The target is the AP complex subunit sigma.

Target sequence: MIKYILLLSKQGKVRLVKWYLQVPEQVRQRTIREIGAVVPLRKSKMCNVIEHGDGKVVYRRYASLYFVAGVDADENELSILDFMQRYVESLDALYGNVCELDIVFNSALAYAALDECVIGGHISESGGHEVVSRVRSALRLEEMERDGSGQMKGLKV

Starting binder sequence: DDNEILSEKQVKYAFNEAMLNIKDLMYDMAKELGADNDELVDELDDQMMDFFAAQYKEAIEAAKNGGFTKSAFEKFEKASIEKFKEIIEKHQ

The predicted pose of the binder on its target:
Amino acid sequence: MIKYILLLSKQGKVRLVKWYLQVPEQVRQRTIREIGAVVPLRKSKMCNVIEHGDGKVVYRRYASLYFVAGVDADENELSILDFMQRYVESLDALYGNVCELDIVFNSALAYAALDECVIGGHISESGGHEVVSRVRSALRLEEMERDGSGQMKGLKV
Amino acid sequence: DDNEILSEKQVKYAFNEAMLNIKDLMYDMAKELGADNDELVDELDDQMMDFFAAQYKEAIEAAKNGGFTKSAFEKFEKASIEKFKEIIEKHQ
């Protein structure tokens, strides 16, 4: 099970946070502070898996961001790294070569993409649906409901 | 070349590089001021990223319409330095 997902800057600032494990806010803030202090300082040759508490932290750097997953001790690290690659590819498609400013500017899009990849702390099964297609369809439907027009608007980021 | 039009890709690259350069300045300044200025560094990051994101949004929209010039980017760079100085002065 995935307990949480973080996107961190090189300086350890949180750009996105999603919790799947129900824990007190004090535990959430302590966990984020501890991970933010460790992950960005790890050298490139170090293992992408860290023991943390009774579980593991799996991380990978893409461009100027660290993608971080806190997971249970028995979770498959390779499945997590594969999910991270697919998530990044989805962000690249949605944002057009995703960068840190894109996440800060429009974090809602990154959260929507994450919610299509991870459901209740579990990596979603391949059902033949494309994450990008589902996100774009959800945004189009939300626009129609907000406008009340019934006409579809071209929505592209 | 001040009138050169930047594509959407060029704008993304230029703004990301400008952001990284300002963050380098923030961390260099934090080293000079010592560890007891962590609150200042956090505030600098928050305010500068909000400023960058707002300016980036406008620049991308202009680039889609073929209206974002190299001169406009240079104005943004100057404005970024001025914003940075403004935040520092408020903490002194």

Every structure and every effect on binding described here comes from computation, not from experiment.

Q: The binder's Lys57, in helix 2, lies against target Phe105. What does K57M do?

A: The substitution is predicted to be helpful, and this design becomes the parent, the best so far and the base for further substitutions. Met57 keeps the same contact, and an uncharged side chain probably suits the aromatic ring better.

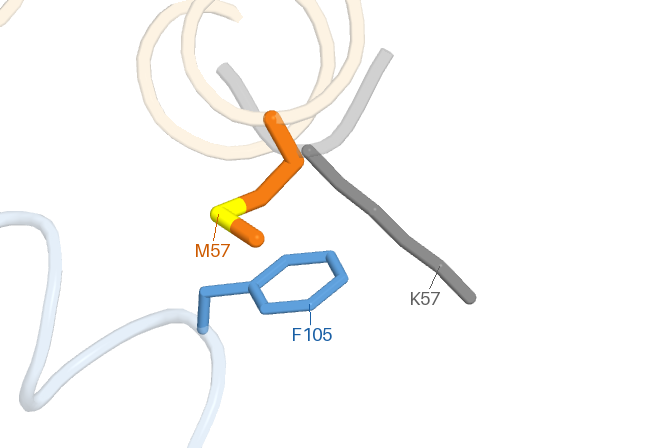
K57M beside target Phe105, with the old side chain in gray, the new one in orange and the target's residues in blue. The close-ups each come from a single predicted structure, whose polar contacts are dashed; the text follows the consensus of the predictions, so the two can differ.

Q: In helix 2, the binder's Asp46 forms a salt bridge with target Lys13, and its Ala53 nestles against target Val104 and Phe105. How does D46E/A53M fare?

A: Predicted binding is reduced, so the parent stays. The binder cannot be placed with confidence. Methionine may crowd a space that fits alanine, or the longer acid may misalign the salt bridge.

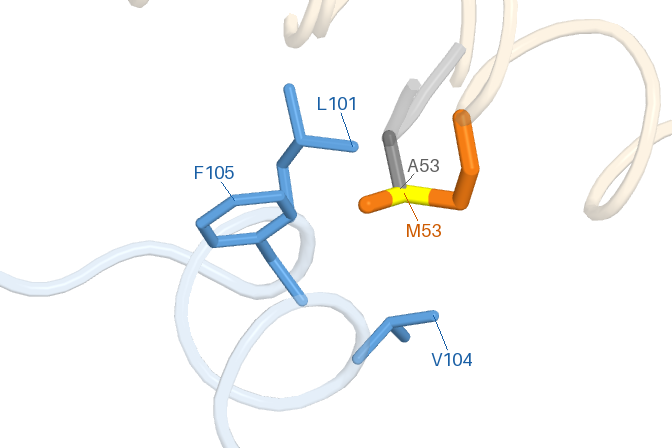
A53M with target Leu101, Val104 and Phe105.

Q: The binder's Phe52, also in helix 2, only grazes target Leu101. What about F52I?

A: Predicted binding improves, and Ile52 is carried forward. It sits properly against Leu101, suggesting that a branched aliphatic chain fits here better than a flat ring. Meanwhile, the binder's Lys12 shifts its hydrogen bond from the backbone of target Tyr95 to that of Asn97.

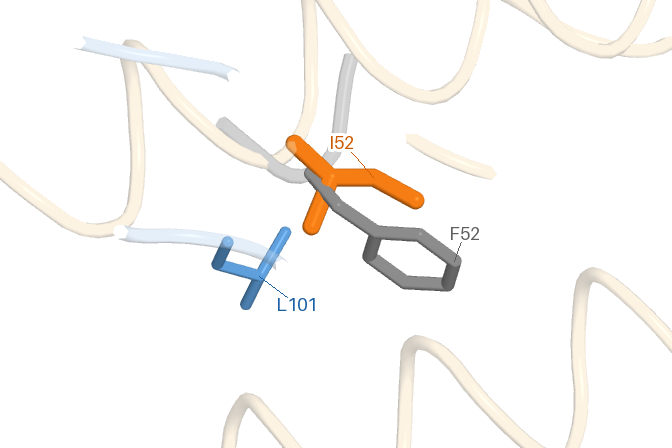
F52I next to target Leu101.

Q: The binder's Met49 reaches from helix 2 to target Arg15, Glu100 and Val104. What follows from M49N?

A: This is predicted to be very harmful, and Met49 stays. No reliable pose emerges. Short, polar asparagine probably cannot cover valine and the carbon stems of the two charged residues as methionine does.

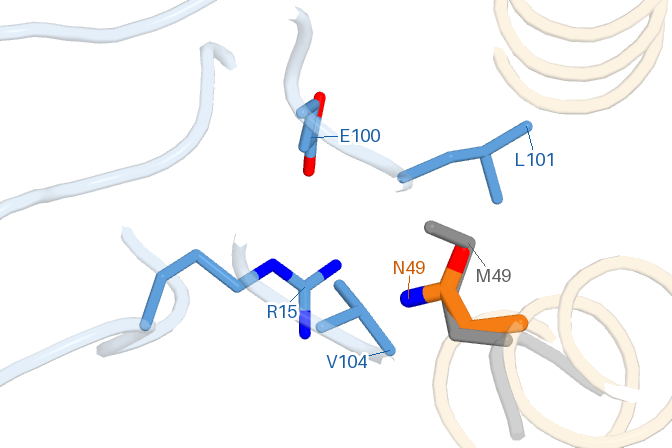
M49N among target Arg15, Glu100, Leu101 and Val104.

Q: In helix 1, the binder's Lys23 hydrogen-bonds to target Gln11 and pairs with target Glu100, but lies near the like charge of target Arg15. Its Met57 rests on target Phe105. What happens with K23M/M57Q?

A: The pair is predicted to be helpful and gives the new parent. Met23 just brushes Gln11, which now hydrogen-bonds to the binder's Asp24, and Gln57 still rests on Phe105. Relief of the repulsion from Arg15 may outweigh the lost salt bridge, though neither substitution is tested alone.

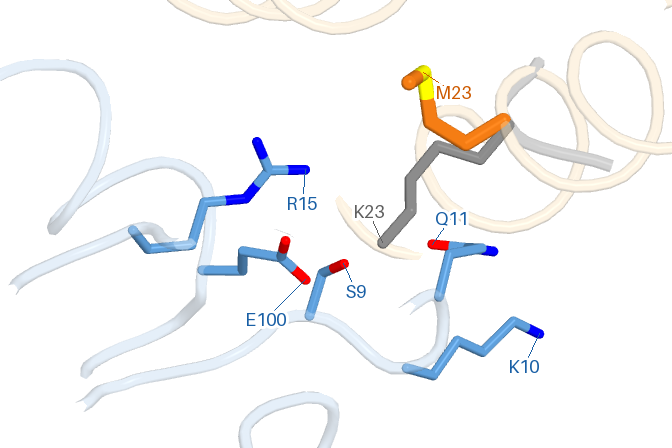
K23M with target Lys10, Gln11, Arg15 and Glu100.

Q: The binder's Ile52 leans on target Leu101. Does I52V, one carbon smaller, make a difference?

A: Predicted binding is sharply reduced, and isoleucine is retained. Val52 still meets Leu101, so the contacts do not explain the size of the loss. The extra carbon may make the fit snugger.

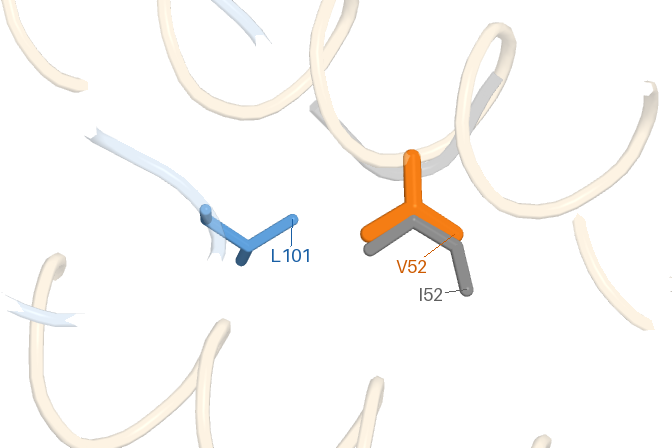
I52V beside target Leu101.

Q: The binder's Asn16, in helix 1, skims target Ser64, Cys99, Glu100 and Leu101. In helix 2, its Asp50 has no steady partner, while its Tyr56 lies against target Cys99, Leu101 and Asp102, hydrogen-bonding to the last. What comes of N16S/D50N/Y56H?

A: Predicted binding is improved, and all three pass into the parent. Ser16 lightly touches Cys99 and Leu101, Asn50 grazes target Val104, and His56 keeps only Leu101. The binder's Lys12 regains its bond to the backbone of target Tyr95. Smaller side chains may let the helices settle better, but no single substitution can take the credit.

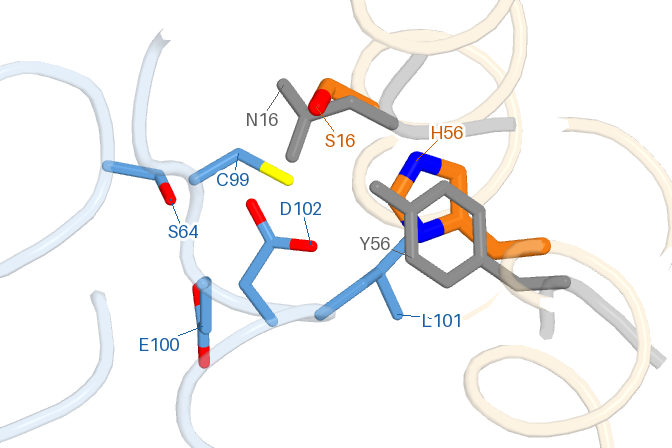
Y56H and N16S with target Ser64, Cys99, Glu100, Leu101 and Asp102.

Q: The binder's Asp1, at its N-terminus, and Lys90, in helix 3, make no lasting target contact, and its Phe15, in helix 1, has only a light one with target Leu101. What does D1G/F15M/K90A bring?

A: The trio is predicted to be highly harmful and is dropped. The binder's position becomes uncertain. Such sparse contacts explain little, although Phe15 may support the binder's own fold.

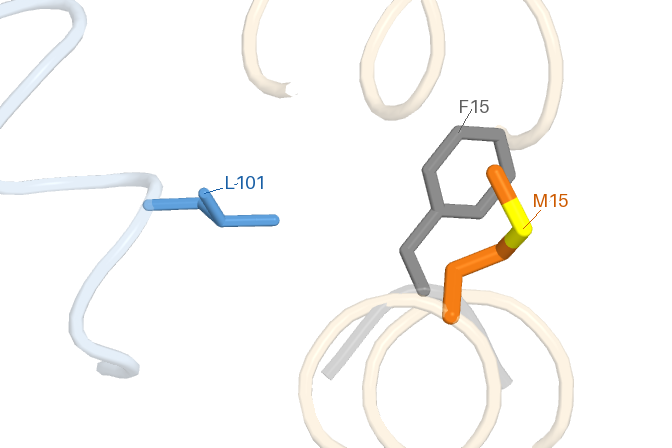
F15M near target Leu101.

Q: The binder's Asp42, in helix 2, forms a salt bridge with target Lys13. What is the effect of D42N?

A: Predicted binding is reduced, so Asp42 remains. Asn42 still hydrogen-bonds to Lys13. Since the two side chains are nearly the same shape, the negative charge is probably what matters.

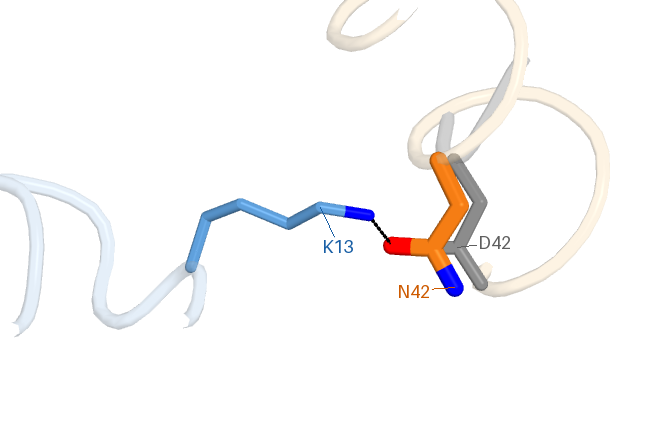
D42N facing target Lys13.

Q: The binder's Phe15 grazes target Leu101, while its Asp45, in helix 2, lies against target Lys13 and forms a salt bridge with target Arg15. Where does F15Q/D45E lead?

A: It leads to greatly reduced predicted binding, and the parent stands. There is no dependable pose. Glutamate keeps the charge but may overreach, or the loss of Phe15 may again unsettle the fold.

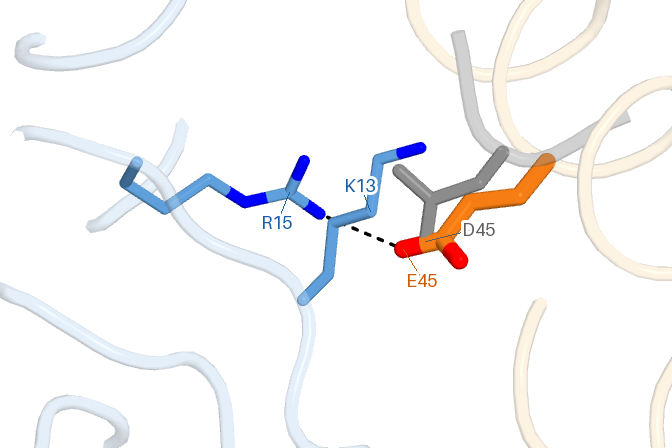
D45E with target Lys13 and Arg15.

Q: In the present parent, the binder's Ile52 still contacts target Leu101. How does I52V behave in this setting?

A: It is again predicted to be very harmful and is not kept. This time the pose itself is in doubt. Taken with the phenylalanine result, this suggests that position 52 needs a close match in both size and shape.

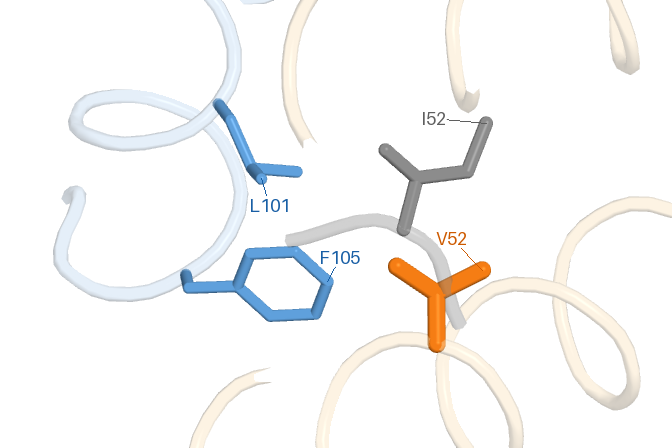
I52V with target Leu101 and Phe105.

Q: The binder's Met49 spans target Arg15, Glu100 and Val104. What if the substitution is M49F?

A: Predicted binding is much reduced, leaving Met49 in place. No convincing complex forms in the model. With both a polar amide and a rigid ring faring badly, the site seems to favor a long, flexible, nonpolar chain.

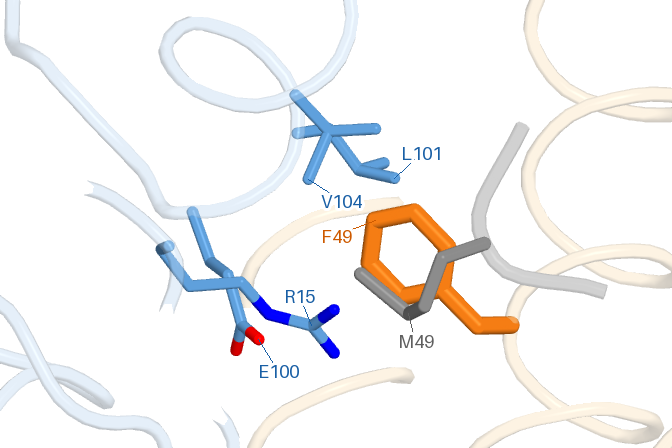
M49F among target Arg15, Glu100, Leu101 and Val104.

Q: The binder's Leu20, in helix 1, brushes target Lys10 and Ser64, and its Asp45 engages target Lys13 and Arg15. What is the result of L20F/D45L?

A: The combination is predicted to be severely harmful and is set aside. The binder finds no well-defined placement. Leucine cannot form the salt bridge to Arg15, and phenylalanine may be too bulky at position 20; either could be responsible.

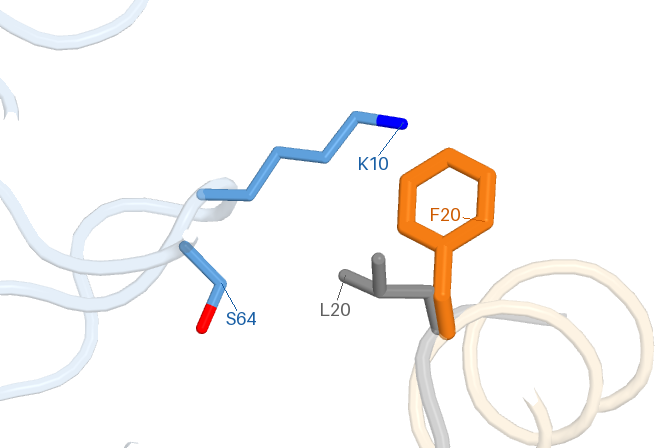
L20F, overlaid on the parent's pose, with target Lys10 and Ser64.

Q: The binder's Tyr27, in helix 1, covers target Gln11, its Asp42 pairs with target Lys13, and its Gln57 lies on target Phe105. How does Y27L/D42G/Q57A turn out?

A: Predicted binding is steeply reduced, and the parent carries on. The pose is unreliable. Three contacts are disturbed at once, and glycine may also loosen helix 2. D42N suggests that the lost charge accounts for some of the cost.

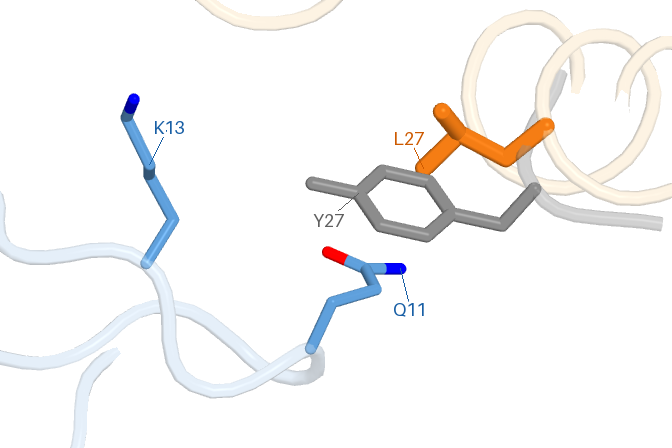
Y27L, overlaid on the parent's pose, with target Gln11 and Lys13.

Q: From helix 1, the binder's Lys12 hydrogen-bonds to the backbone of target Tyr95, Gly96 and Asn97, lies along Asn97, and forms a salt bridge with target Asp102. What does K12I do?

A: It is predicted to be very harmful, so lysine stays. The model offers no trustworthy pose. Isoleucine's side chain has neither charge nor hydrogen-bond donors, which probably leaves this polar site without a partner.

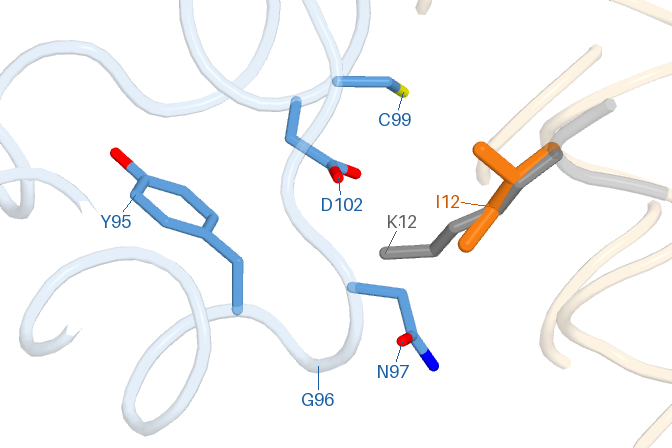
K12I, overlaid on the parent's pose, with target Tyr95, Gly96, Asn97 and Asp102.

Q: The binder's Leu20 skims target Lys10 and Ser64, and its Ala53 is tucked against target Leu101, Val104 and Phe105. What about L20F/A53L?

A: Predicted binding is greatly reduced, and neither substitution is adopted. The binder's placement is unresolved. Both designs that enlarge Ala53 lose ground, hinting at a tight space, but each carries a second substitution, and L20F appears in another losing design.

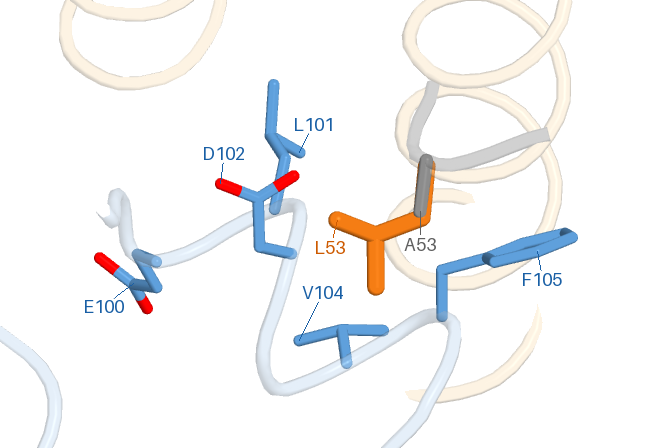
A53L, overlaid on the parent's pose, with target Leu101, Val104 and Phe105.

Q: The binder's Ser16 lightly touches target Cys99 and Leu101. What happens with S16W?

A: The substitution is predicted to be strongly harmful, and Ser16 is kept. Trp16 lies against target Ala63 and Ser64 and hydrogen-bonds to Ser64. These new contacts do not explain the loss; the large ring may keep the rest of the binder from seating well.

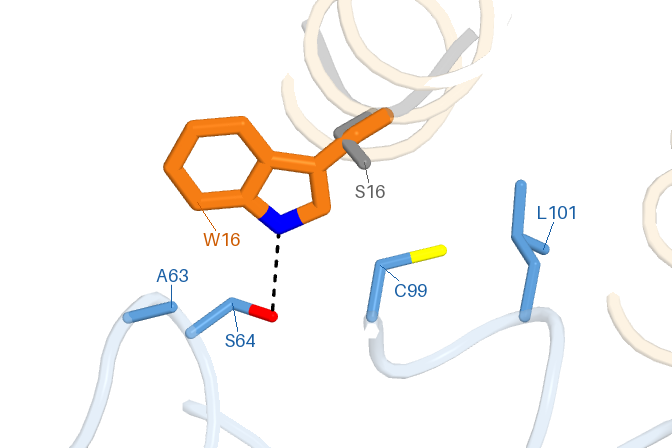
S16W with target Ala63, Ser64, Cys99 and Leu101.

Q: The binder's Lys12 links the backbone of target Tyr95, Gly96 and Asn97 with target Asp102. How does K12N compare with the parent?

A: Predicted binding is reduced, though less than with isoleucine, and the parent stays. Asn12 keeps only a hydrogen bond to the Asn97 backbone. Polarity seems to recover part of lysine's role, while the full network probably needs its length and charge.

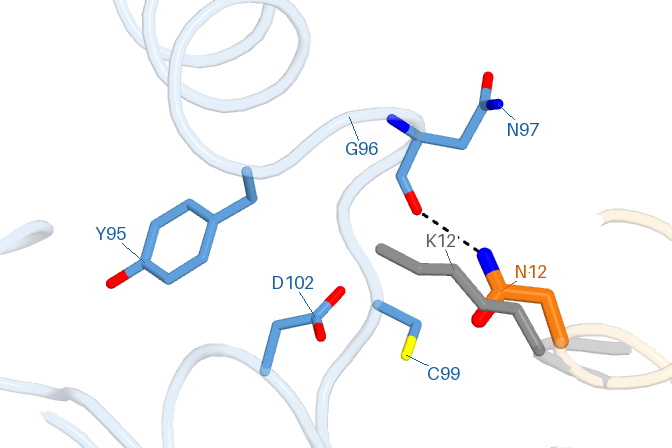
K12N with target Tyr95, Gly96, Asn97 and Asp102.

The best design overall carries N16S/K23M/D50N/F52I/Y56H/K57Q. Its modelled interface is confident, and its predicted binding is much improved over the start.

Final binder sequence: DDNEILSEKQVKYAFSEAMLNIMDLMYDMAKELGADNDELVDELDDQMMNFIAAQHQEAIEAAKNGGFTKSAFEKFEKASIEKFKEIIEKHQ

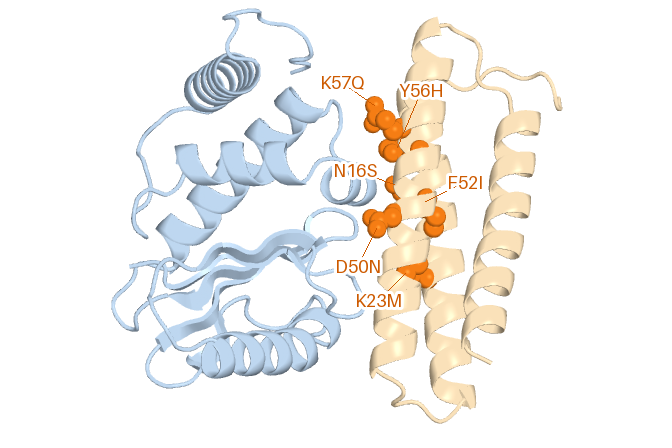
The whole final complex, with the target in pale blue, the binder in pale orange and the side chains that differ from the start as orange spheres.

The predictions favor a closely fitted cover for the target's hydrophobic patch of Leu101, Val104 and Phe105. The binder supplies this with flexible Met49, branched Ile52 and probably a small residue at 53, flanked by Met19, His56 and an uncharged side chain at 57.

Around that patch, they favor complementary charges. The binder's Lys12 serves target Asp102 and the backbone from Tyr95 to Asn97, while its Asp42, Asp45 and Asp46 face target Lys13 and Arg15. At the edge, binder Asp24 pairs with target Lys10 and joins binder Tyr27 in contacting target Gln11.

The predictions argue against replacing Lys12 or Met49, shortening Ile52, neutralizing Asp42 or putting a large ring at 16. With less certainty, since these changes come only in combination, they also disfavor losing the binder's Phe15, altering its Asp45, adding bulk at 20 or 53, and keeping a positive charge at 23 near target Arg15.